User: What surface of the target does this nanobody cover? The target is a ribosomal RNA adenine methylase transferase N-terminal domain-containing protein from Gammaproteobacteria.

Target: MSTVPQHRARKRFGQNFLRDLGIISRIVRAVGPRSADRLVEIGPGQGALTEPLLEAAGHLEVIELDRDLIPGLRVQFFNYPDFVIHEGDALKFDFAALKGDGPALRVVGNLPYNISTPLIIHLLAAGSAIEDMHFMLQKKSLNA

Starting nanobody: EVQLVESGGGLVQAGGSLRLSCVASGITISDNVMAWYRQPPGNERDWVATIFKSITDYADSVKGRFTVSRDNAKNTLYLQMNSLEPEDTATYYCWDYQNSIWGQGTLVTVSS

Structure prediction before any mutation:
Amino acid sequence: MSTVPQHRARKRFGQNFLRDLGIISRIVRAVGPRSADRLVEIGPGQGALTEPLLEAAGHLEVIELDRDLIPGLRVQFFNYPDFVIHEGDALKFDFAALKGDGPALRVVGNLPYNISTPLIIHLLAAGSAIEDMHFMLQKKSLNA
Amino acid sequence: EVQLVESGGGLVQAGGSLRLSCVASGITISDNVMAWYRQPPGNERDWVATIFKSITDYADSVKGRFTVSRDNAKNTLYLQMNSLEPEDTATYYCWDYQNSIWGQGTLVTVSS
Repeated sequence: MSTVPQHRARKRFGQNFLRDLGIISRIVRAVGPRSADRLVEIGPGQGALTEPLLEAAGHLEVIELDRDLIPGLRVQFFNYPDFVIHEGDALKFDFAALKGDGPALRVVGNLPYNISTPLIIHLLAAGSAIEDMHFMLQKKSLNA
Repeated sequence: EVQLVESGGGLVQAGGSLRLSCVASGITISDNVMAWYRQPPGNERDWVATIFKSITDYADSVKGRFTVSRDNAKNTLYLQMNSLEPEDTATYYCWDYQNSIWGQGTLVTVSS
């Protein structure tokens, strides 16, 4: 029985891989991650953006609501000891507490359009805890 | 076109063993994160085990009793279940993480 939520998968291996890689590269370049940054990815999914962010910064924290995705993220990134998974709803997450005494957070995500506004408002309420935000909002069909 | 087909379920007495199989087509399982989940009757689906390359991980409730493995030549994922308990009664599902594809499930019933 397959009534569980279906997560998106690559439809055509060669073409989708090449297009997705180009989009991913543009996002990572726009973020410009450095090893001293405190990066937080919201909604890592199957980890397509997670891997290049981790490779660039050497550390990454993620917030994932879908508990079914967490074991896969854990084994996929097993060799990154500074990869941290927070299970939960980003709209309820206490970013000021996460920041604590450390550097301000740089937030990245590939989000459904309808969730982005309340999330941005929530992040803005965290004030100086957030250094910047980079969100991808359903731009795959606009390969410009 | 990706398909996952589970088999090996059945009725077994507590303390017994079963080996589940998941034959994959349309993917190469050695390239993917593969997992076993189970859904006990009337309950939510629970994670059981995950394998990626040489790395495996298990739910606390099955550690030491269950082993996930694969045979890349047969493109088949396995779950060896030992020391079965009635609480292990569930429909077991194979899952391909990258494609978000579930198998049809195979029922395991453990009697006391």

Reply: It covers the target's helical stretch from Arg67 to Gln76, along with loop residues including Gly45, Gln46 and Phe78. Numbering is sequential along each chain, without an antibody scheme. All structures and binding effects here are model predictions, so experiments might show something different.

User: Each round is compared with the incumbent, the best design so far. What does the nanobody replacement V33F in CDR1 do?

Reply: The modelled interface deteriorates sharply. Val33 rests against the target's Gln76, but with phenylalanine there is no reliable pose. The ring may be too bulky so close to the helix. The starting design stays.

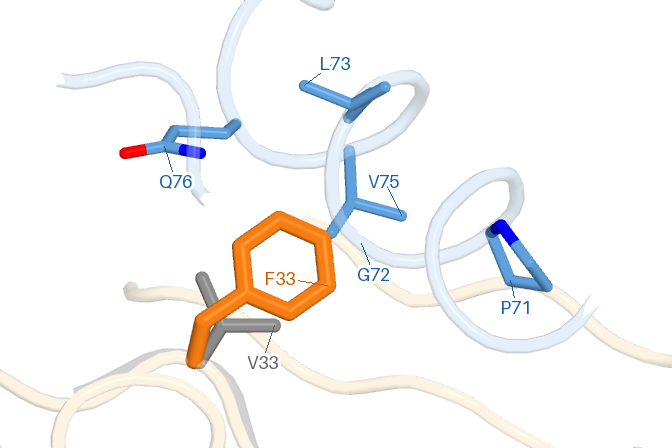
V33F overlaid on the starting pose near target Gly72, Val75 and Gln76, with the old side chain gray, the new one orange and target residues blue. Throughout, dashed lines are the polar contacts of just the one model drawn; some don't hold up in repeat predictions, and the text doesn't count them.

User: What about V33I?

Reply: Predicted affinity is higher, and this becomes the incumbent. Ile33 keeps the contact with target Gln76 and also reaches Gly72 and Val75. One extra carbon probably fills space against the helix, outweighing the hydrogen bond from binder Tyr97 to the target's Leu69 backbone that is lost as the pose shifts.

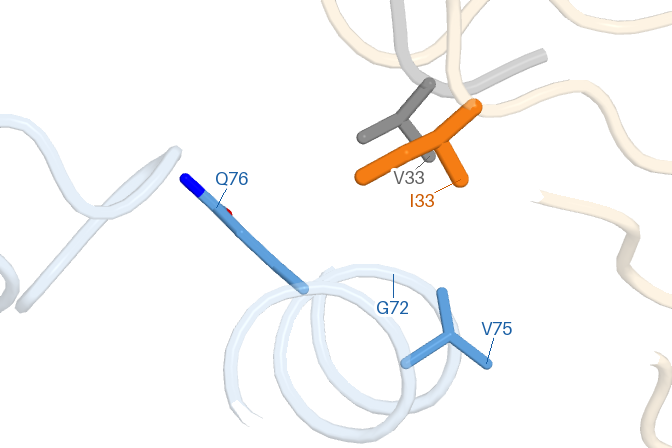
V33I with target Gly72, Val75 and Gln76.

User: How does N99A in CDR3 fare?

Reply: It is less likely to bind, by the model, so Asn99 stays. Neither residue touches the target consistently, but the pose moves and binder Trp95 leaves target Leu69. Asparagine may help shape the loop, though the contacts cannot establish that.

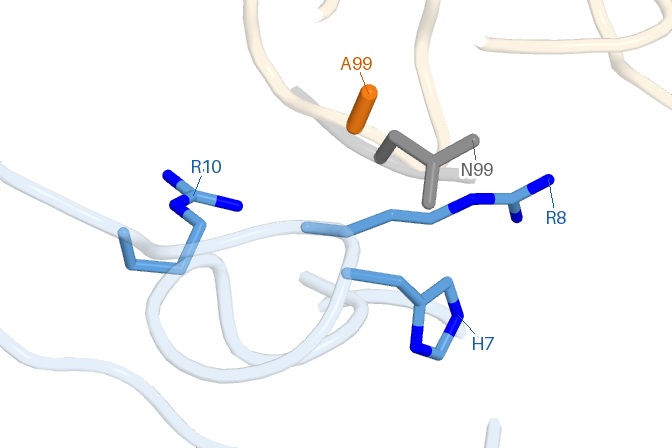
N99A with target His7, Arg8 and Arg10.

User: And Y97L, in the same loop?

Reply: Predicted affinity is much lower, and the replacement is dropped. Tyr97 lies against target Gln46, Leu69 and Gly72, and hydrogen-bonds to Gly45, Gln46 and Gln76. The leucine variant has no dependable pose, suggesting that hydrophobicity alone cannot substitute for a broad ring.

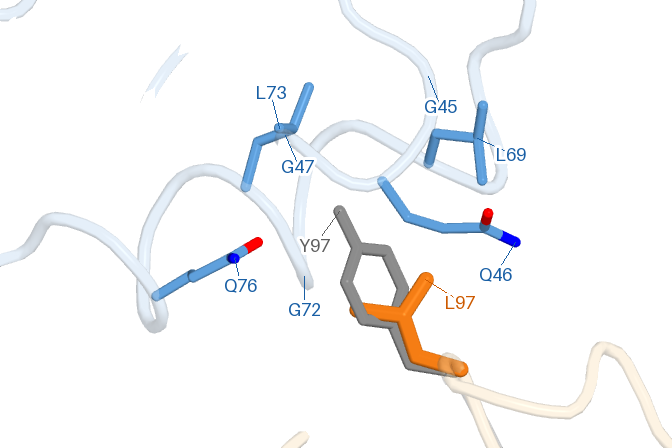
Y97L overlaid on the incumbent's pose, with target Gln46, Leu69, Gly72 and Gln76.

User: What happens with S100L, also in CDR3?

Reply: The modelled interface improves, so Leu100 joins Ile33 in the incumbent. Serine hydrogen-bonds to target Gln46, whereas leucine packs against it. Binder Gln98 gains a backbone hydrogen bond to that same glutamine, while Phe52 loses touch with target Gln76. Covering Gln46 and bonding through the backbone seems to be worth more than the serine's hydroxyl.

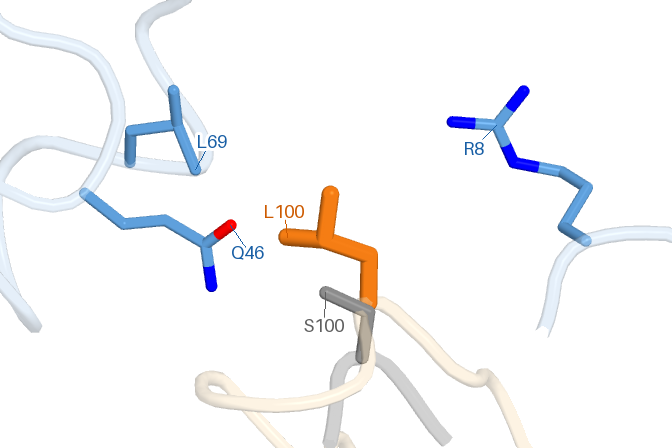
S100L with target Arg8, Gln46 and Leu69.

User: What does Y97G do?

Reply: By the model, it is far less likely to bind, and Tyr97 stays. Glycine keeps the backbone hydrogen bond to target Gln46 but loses the ring's packing and its bond to Gln76. In the shifted pose, binder Phe52 regains target Gln76 and Ile33 loses Val75. The backbone bond alone appears insufficient.

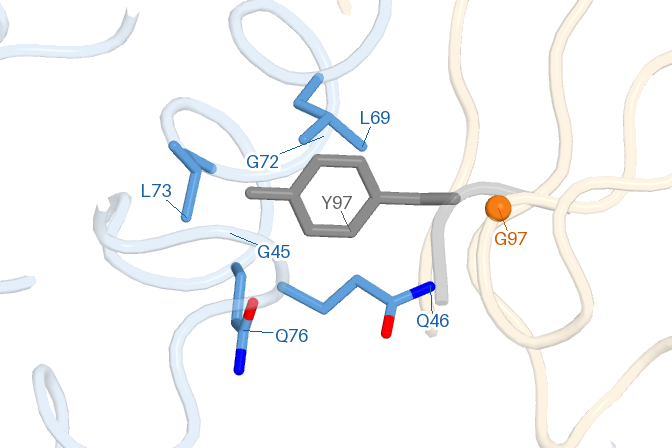
Y97G with target Gln46, Leu69, Gly72 and Gln76.

User: How about D57Y in CDR2?

Reply: Predicted affinity falls, leaving the incumbent in place. Asp57 forms a salt bridge with target Arg74. Tyrosine hydrogen-bonds to that arginine and leans on it and Val75, but the pose shifts and binder Ile33 loses Val75. The added packing probably cannot repay the lost charge pair.

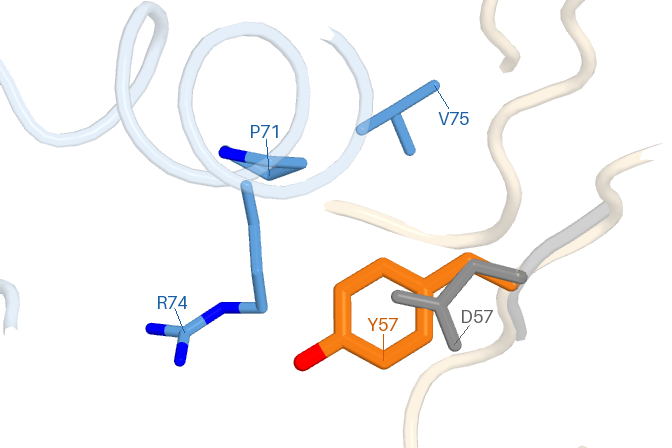
D57Y with target Pro71, Arg74 and Val75.

User: What comes of Y97F and Q98N together in CDR3?

Reply: The pair is more likely to bind, by the model, and both are carried forward. Phe97 gives up the hydrogen bond to target Gln76, keeps the ring's packing and adds Leu73. Asn98 makes the same backbone bond to target Gln46 as glutamine does. The pose adjusts, and binder Phe52 returns to Gln76. This round cannot apportion credit between the two replacements.

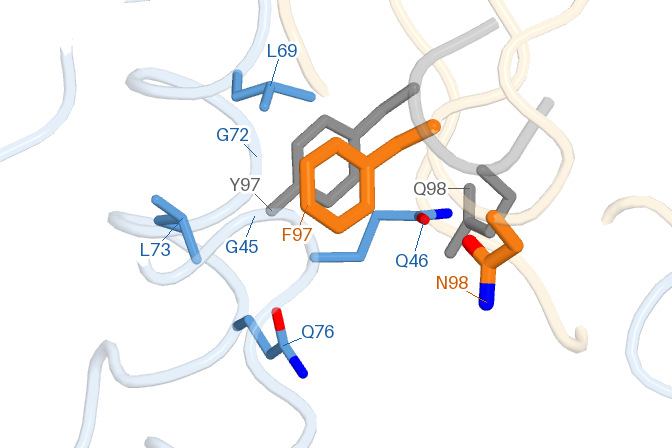
Y97F and Q98N with target Gln46, Leu69, Leu73 and Gln76.

User: What about T50D in CDR2?

Reply: The modelled interface deteriorates greatly, so Thr50 stays. Threonine sits against target Val75, while the aspartate variant takes a different pose with a salt bridge to target Arg29. A charge is probably costly to bury beside valine.

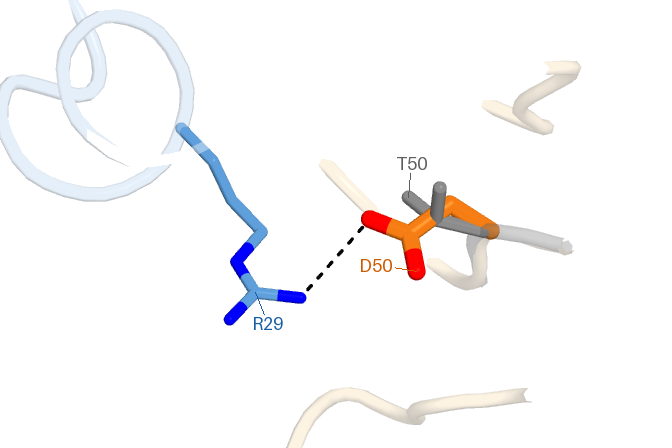
T50D with target Arg29, the old binder overlaid on the variant's pose.

User: What if F97Y is made alone?

Reply: Predicted affinity is essentially unchanged, and the incumbent keeps Phe97. Tyrosine regains the hydrogen bond to target Gln76 and loses Leu73, while binder Phe52 slips off Gln76 as the pose shifts. Either ring seems to serve. That points to Q98N as a source of the earlier gain, although its contacts do not show why.

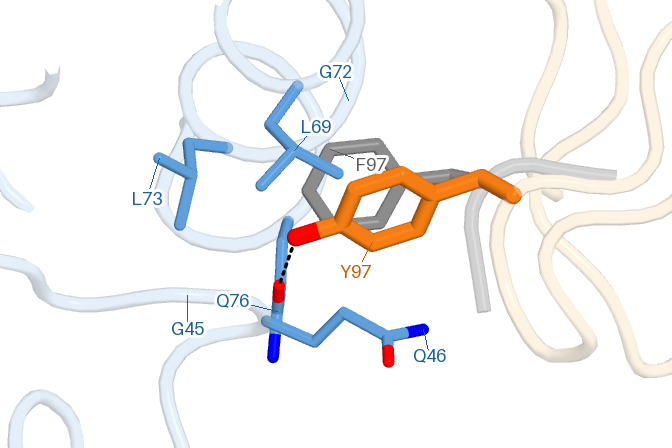
F97Y with target Gln46, Leu69, Leu73 and Gln76.

User: And I55T in CDR2 combined with F97Y?

Reply: Predicted affinity is lower, and neither is kept. Thr55 still meets target Val75 and Phe78, and Tyr97 again trades Leu73 for Gln76. With the pose shifted, binder Ile33 loses target Gly72 and Phe52 loses Gln76. Since F97Y alone is neutral, the likely cause is threonine, smaller and more polar than isoleucine against a hydrophobic patch.

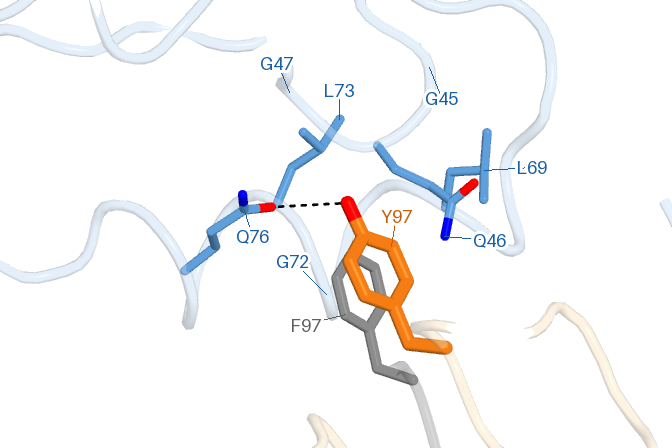
F97Y with target Gln46, Leu69, Gly72 and Gln76.

User: How does F97Y fare with L100A?

Reply: The model makes this pair much less likely to bind, so the incumbent stands. Alanine loses leucine's hold on target Gln46, and Tyr97 loses Leu73 without gaining the Gln76 bond. L100A probably does most of the damage, since alanine offers neither leucine's packing nor serine's hydrogen bond.

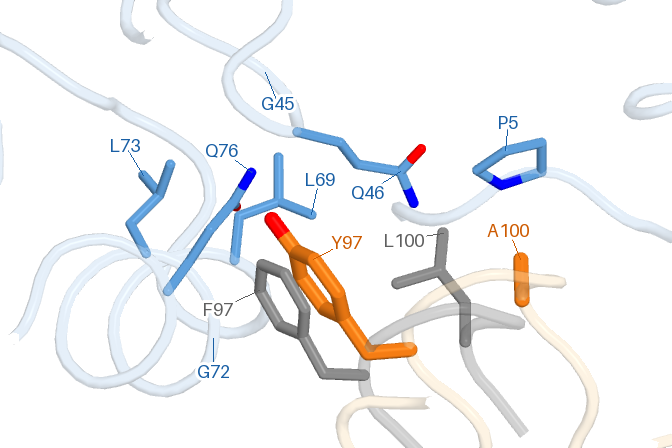
F97Y and L100A with target Gln46, Leu69 and Gly72.

User: What about I33M with F52M, in CDR1 and CDR2?

Reply: The modelled interface deteriorates severely, and both are dropped. Ile33 and Phe52 together cover target Val75 and Gln76, with Ile33 also on Gly72. With two methionines, no convincing pose emerges. Flexible chains may fit the helix less well than these stiffer shapes, but neither replacement can be singled out.

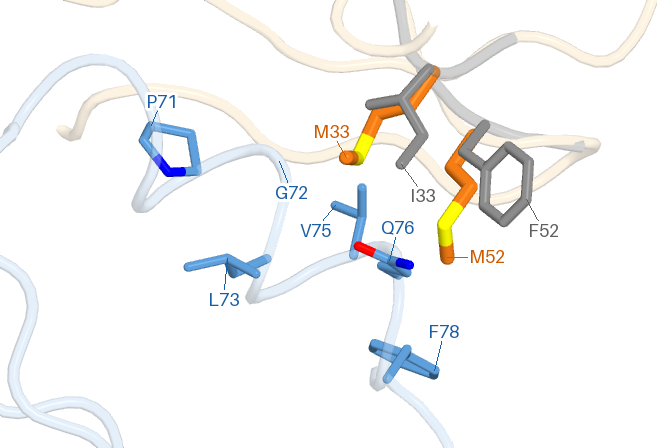
I33M and F52M overlaid on the incumbent's pose, with target Gly72, Val75 and Gln76.

User: What does D57G do alongside F97Y?

Reply: Predicted affinity drops steeply, and the incumbent holds. Gly57 loses the salt bridge to target Arg74 and makes no lasting contact. Tyr97 makes its familiar trade of Leu73 for Gln76, and binder Phe52 leaves Gln76. Those changes are harmless with F97Y alone, so the missing aspartate is the probable cause, perhaps compounded by glycine's flexibility.

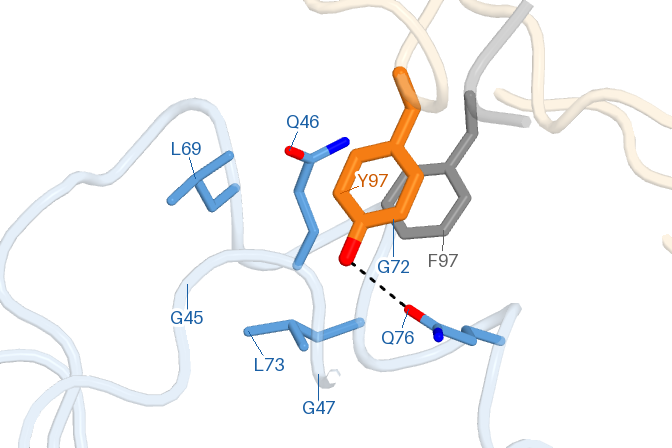
F97Y with target Gly45, Gln46, Leu69 and Gln76.

User: And T50R with F52H, both in CDR2?

Reply: This variant is far less likely to bind, by the model, and is set aside. Thr50 and Phe52 both touch target Val75, and Phe52 also touches Gln76, but the variant yields no trustworthy pose. A long, charged arginine and a polar histidine may both suit that surface poorly, though their effects cannot be separated.

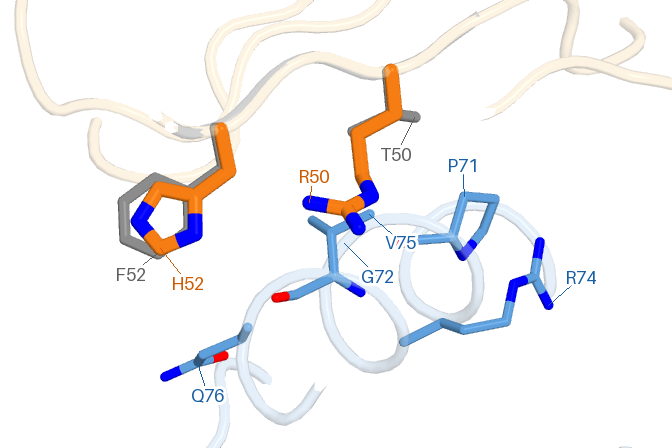
T50R and F52H overlaid on the incumbent's pose, with target Arg74, Val75 and Gln76.

User: What happens with F97Q?

Reply: Predicted affinity is far lower, so Phe97 stays. Glutamine keeps the backbone bond to target Gln46, still touches Leu69 and adds a hydrogen bond to its backbone, but stops packing against Gln46, Gly72 and Leu73. As the pose shifts, binder Asp46 loses its salt bridge to target Arg67, and Leu100 leaves target Gln46. An extra hydrogen bond apparently cannot replace the ring.

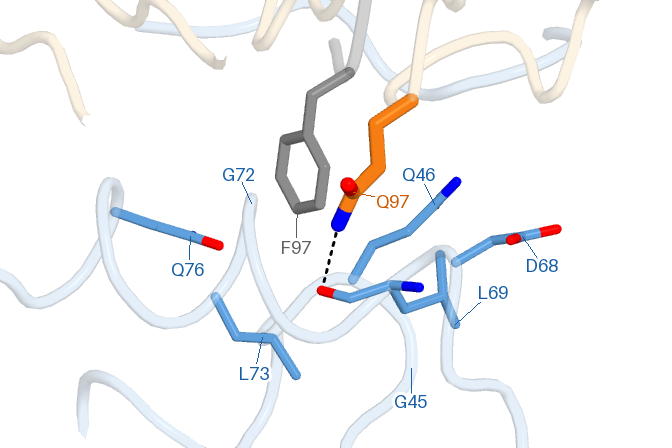
F97Q with target Gln46, Leu69, Gly72 and Leu73.

User: Which design is best overall?

Reply: The incumbent carrying V33I, Y97F, Q98N and S100L. Its predicted affinity is far higher than the starting design's, and its interface is modelled with confidence.

Final nanobody: EVQLVESGGGLVQAGGSLRLSCVASGITISDNIMAWYRQPPGNERDWVATIFKSITDYADSVKGRFTVSRDNAKNTLYLQMNSLEPEDTATYYCWDFNNLIWGQGTLVTVSS

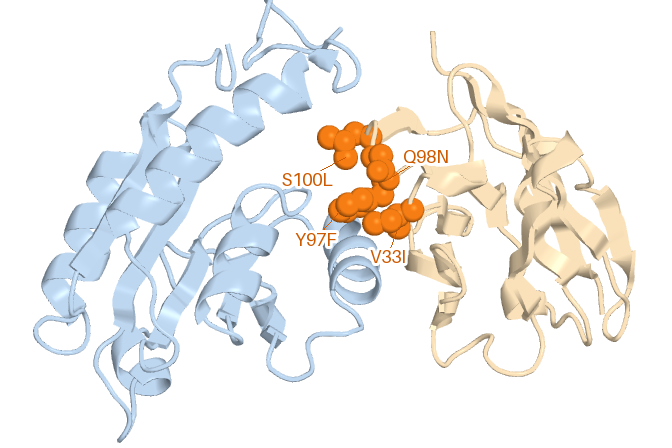
The whole final complex, with the target pale blue, the binder pale orange and the side chains that differ from the start as orange spheres.

User: What does this target want from a binder?

Reply: The predictions favor an aromatic ring, phenylalanine or tyrosine, at binder position 97, spanning target Gln46, Leu69 and Gly72. Beside it, they favor Asn98 and Leu100 on target Gln46, and keeping Asn99 despite its lack of steady contacts.

Around target Val75, they favor close, uncharged packing from binder Ile33, Thr50, Phe52 and Ile55, with Asp57 pairing with target Arg74. In the framework, binder Glu44 and Asp46 pair with target Arg67, Arg45 pairs with Asp68, Tyr37 and Trp102 rest on Asp68, and Trp47 covers Pro71, though no round tests these positions.

The predictions argue against losing the ring at 97 or the acid at 57, putting a ring at 33 or a charge at 50, and trimming the side chains at 55 or 100.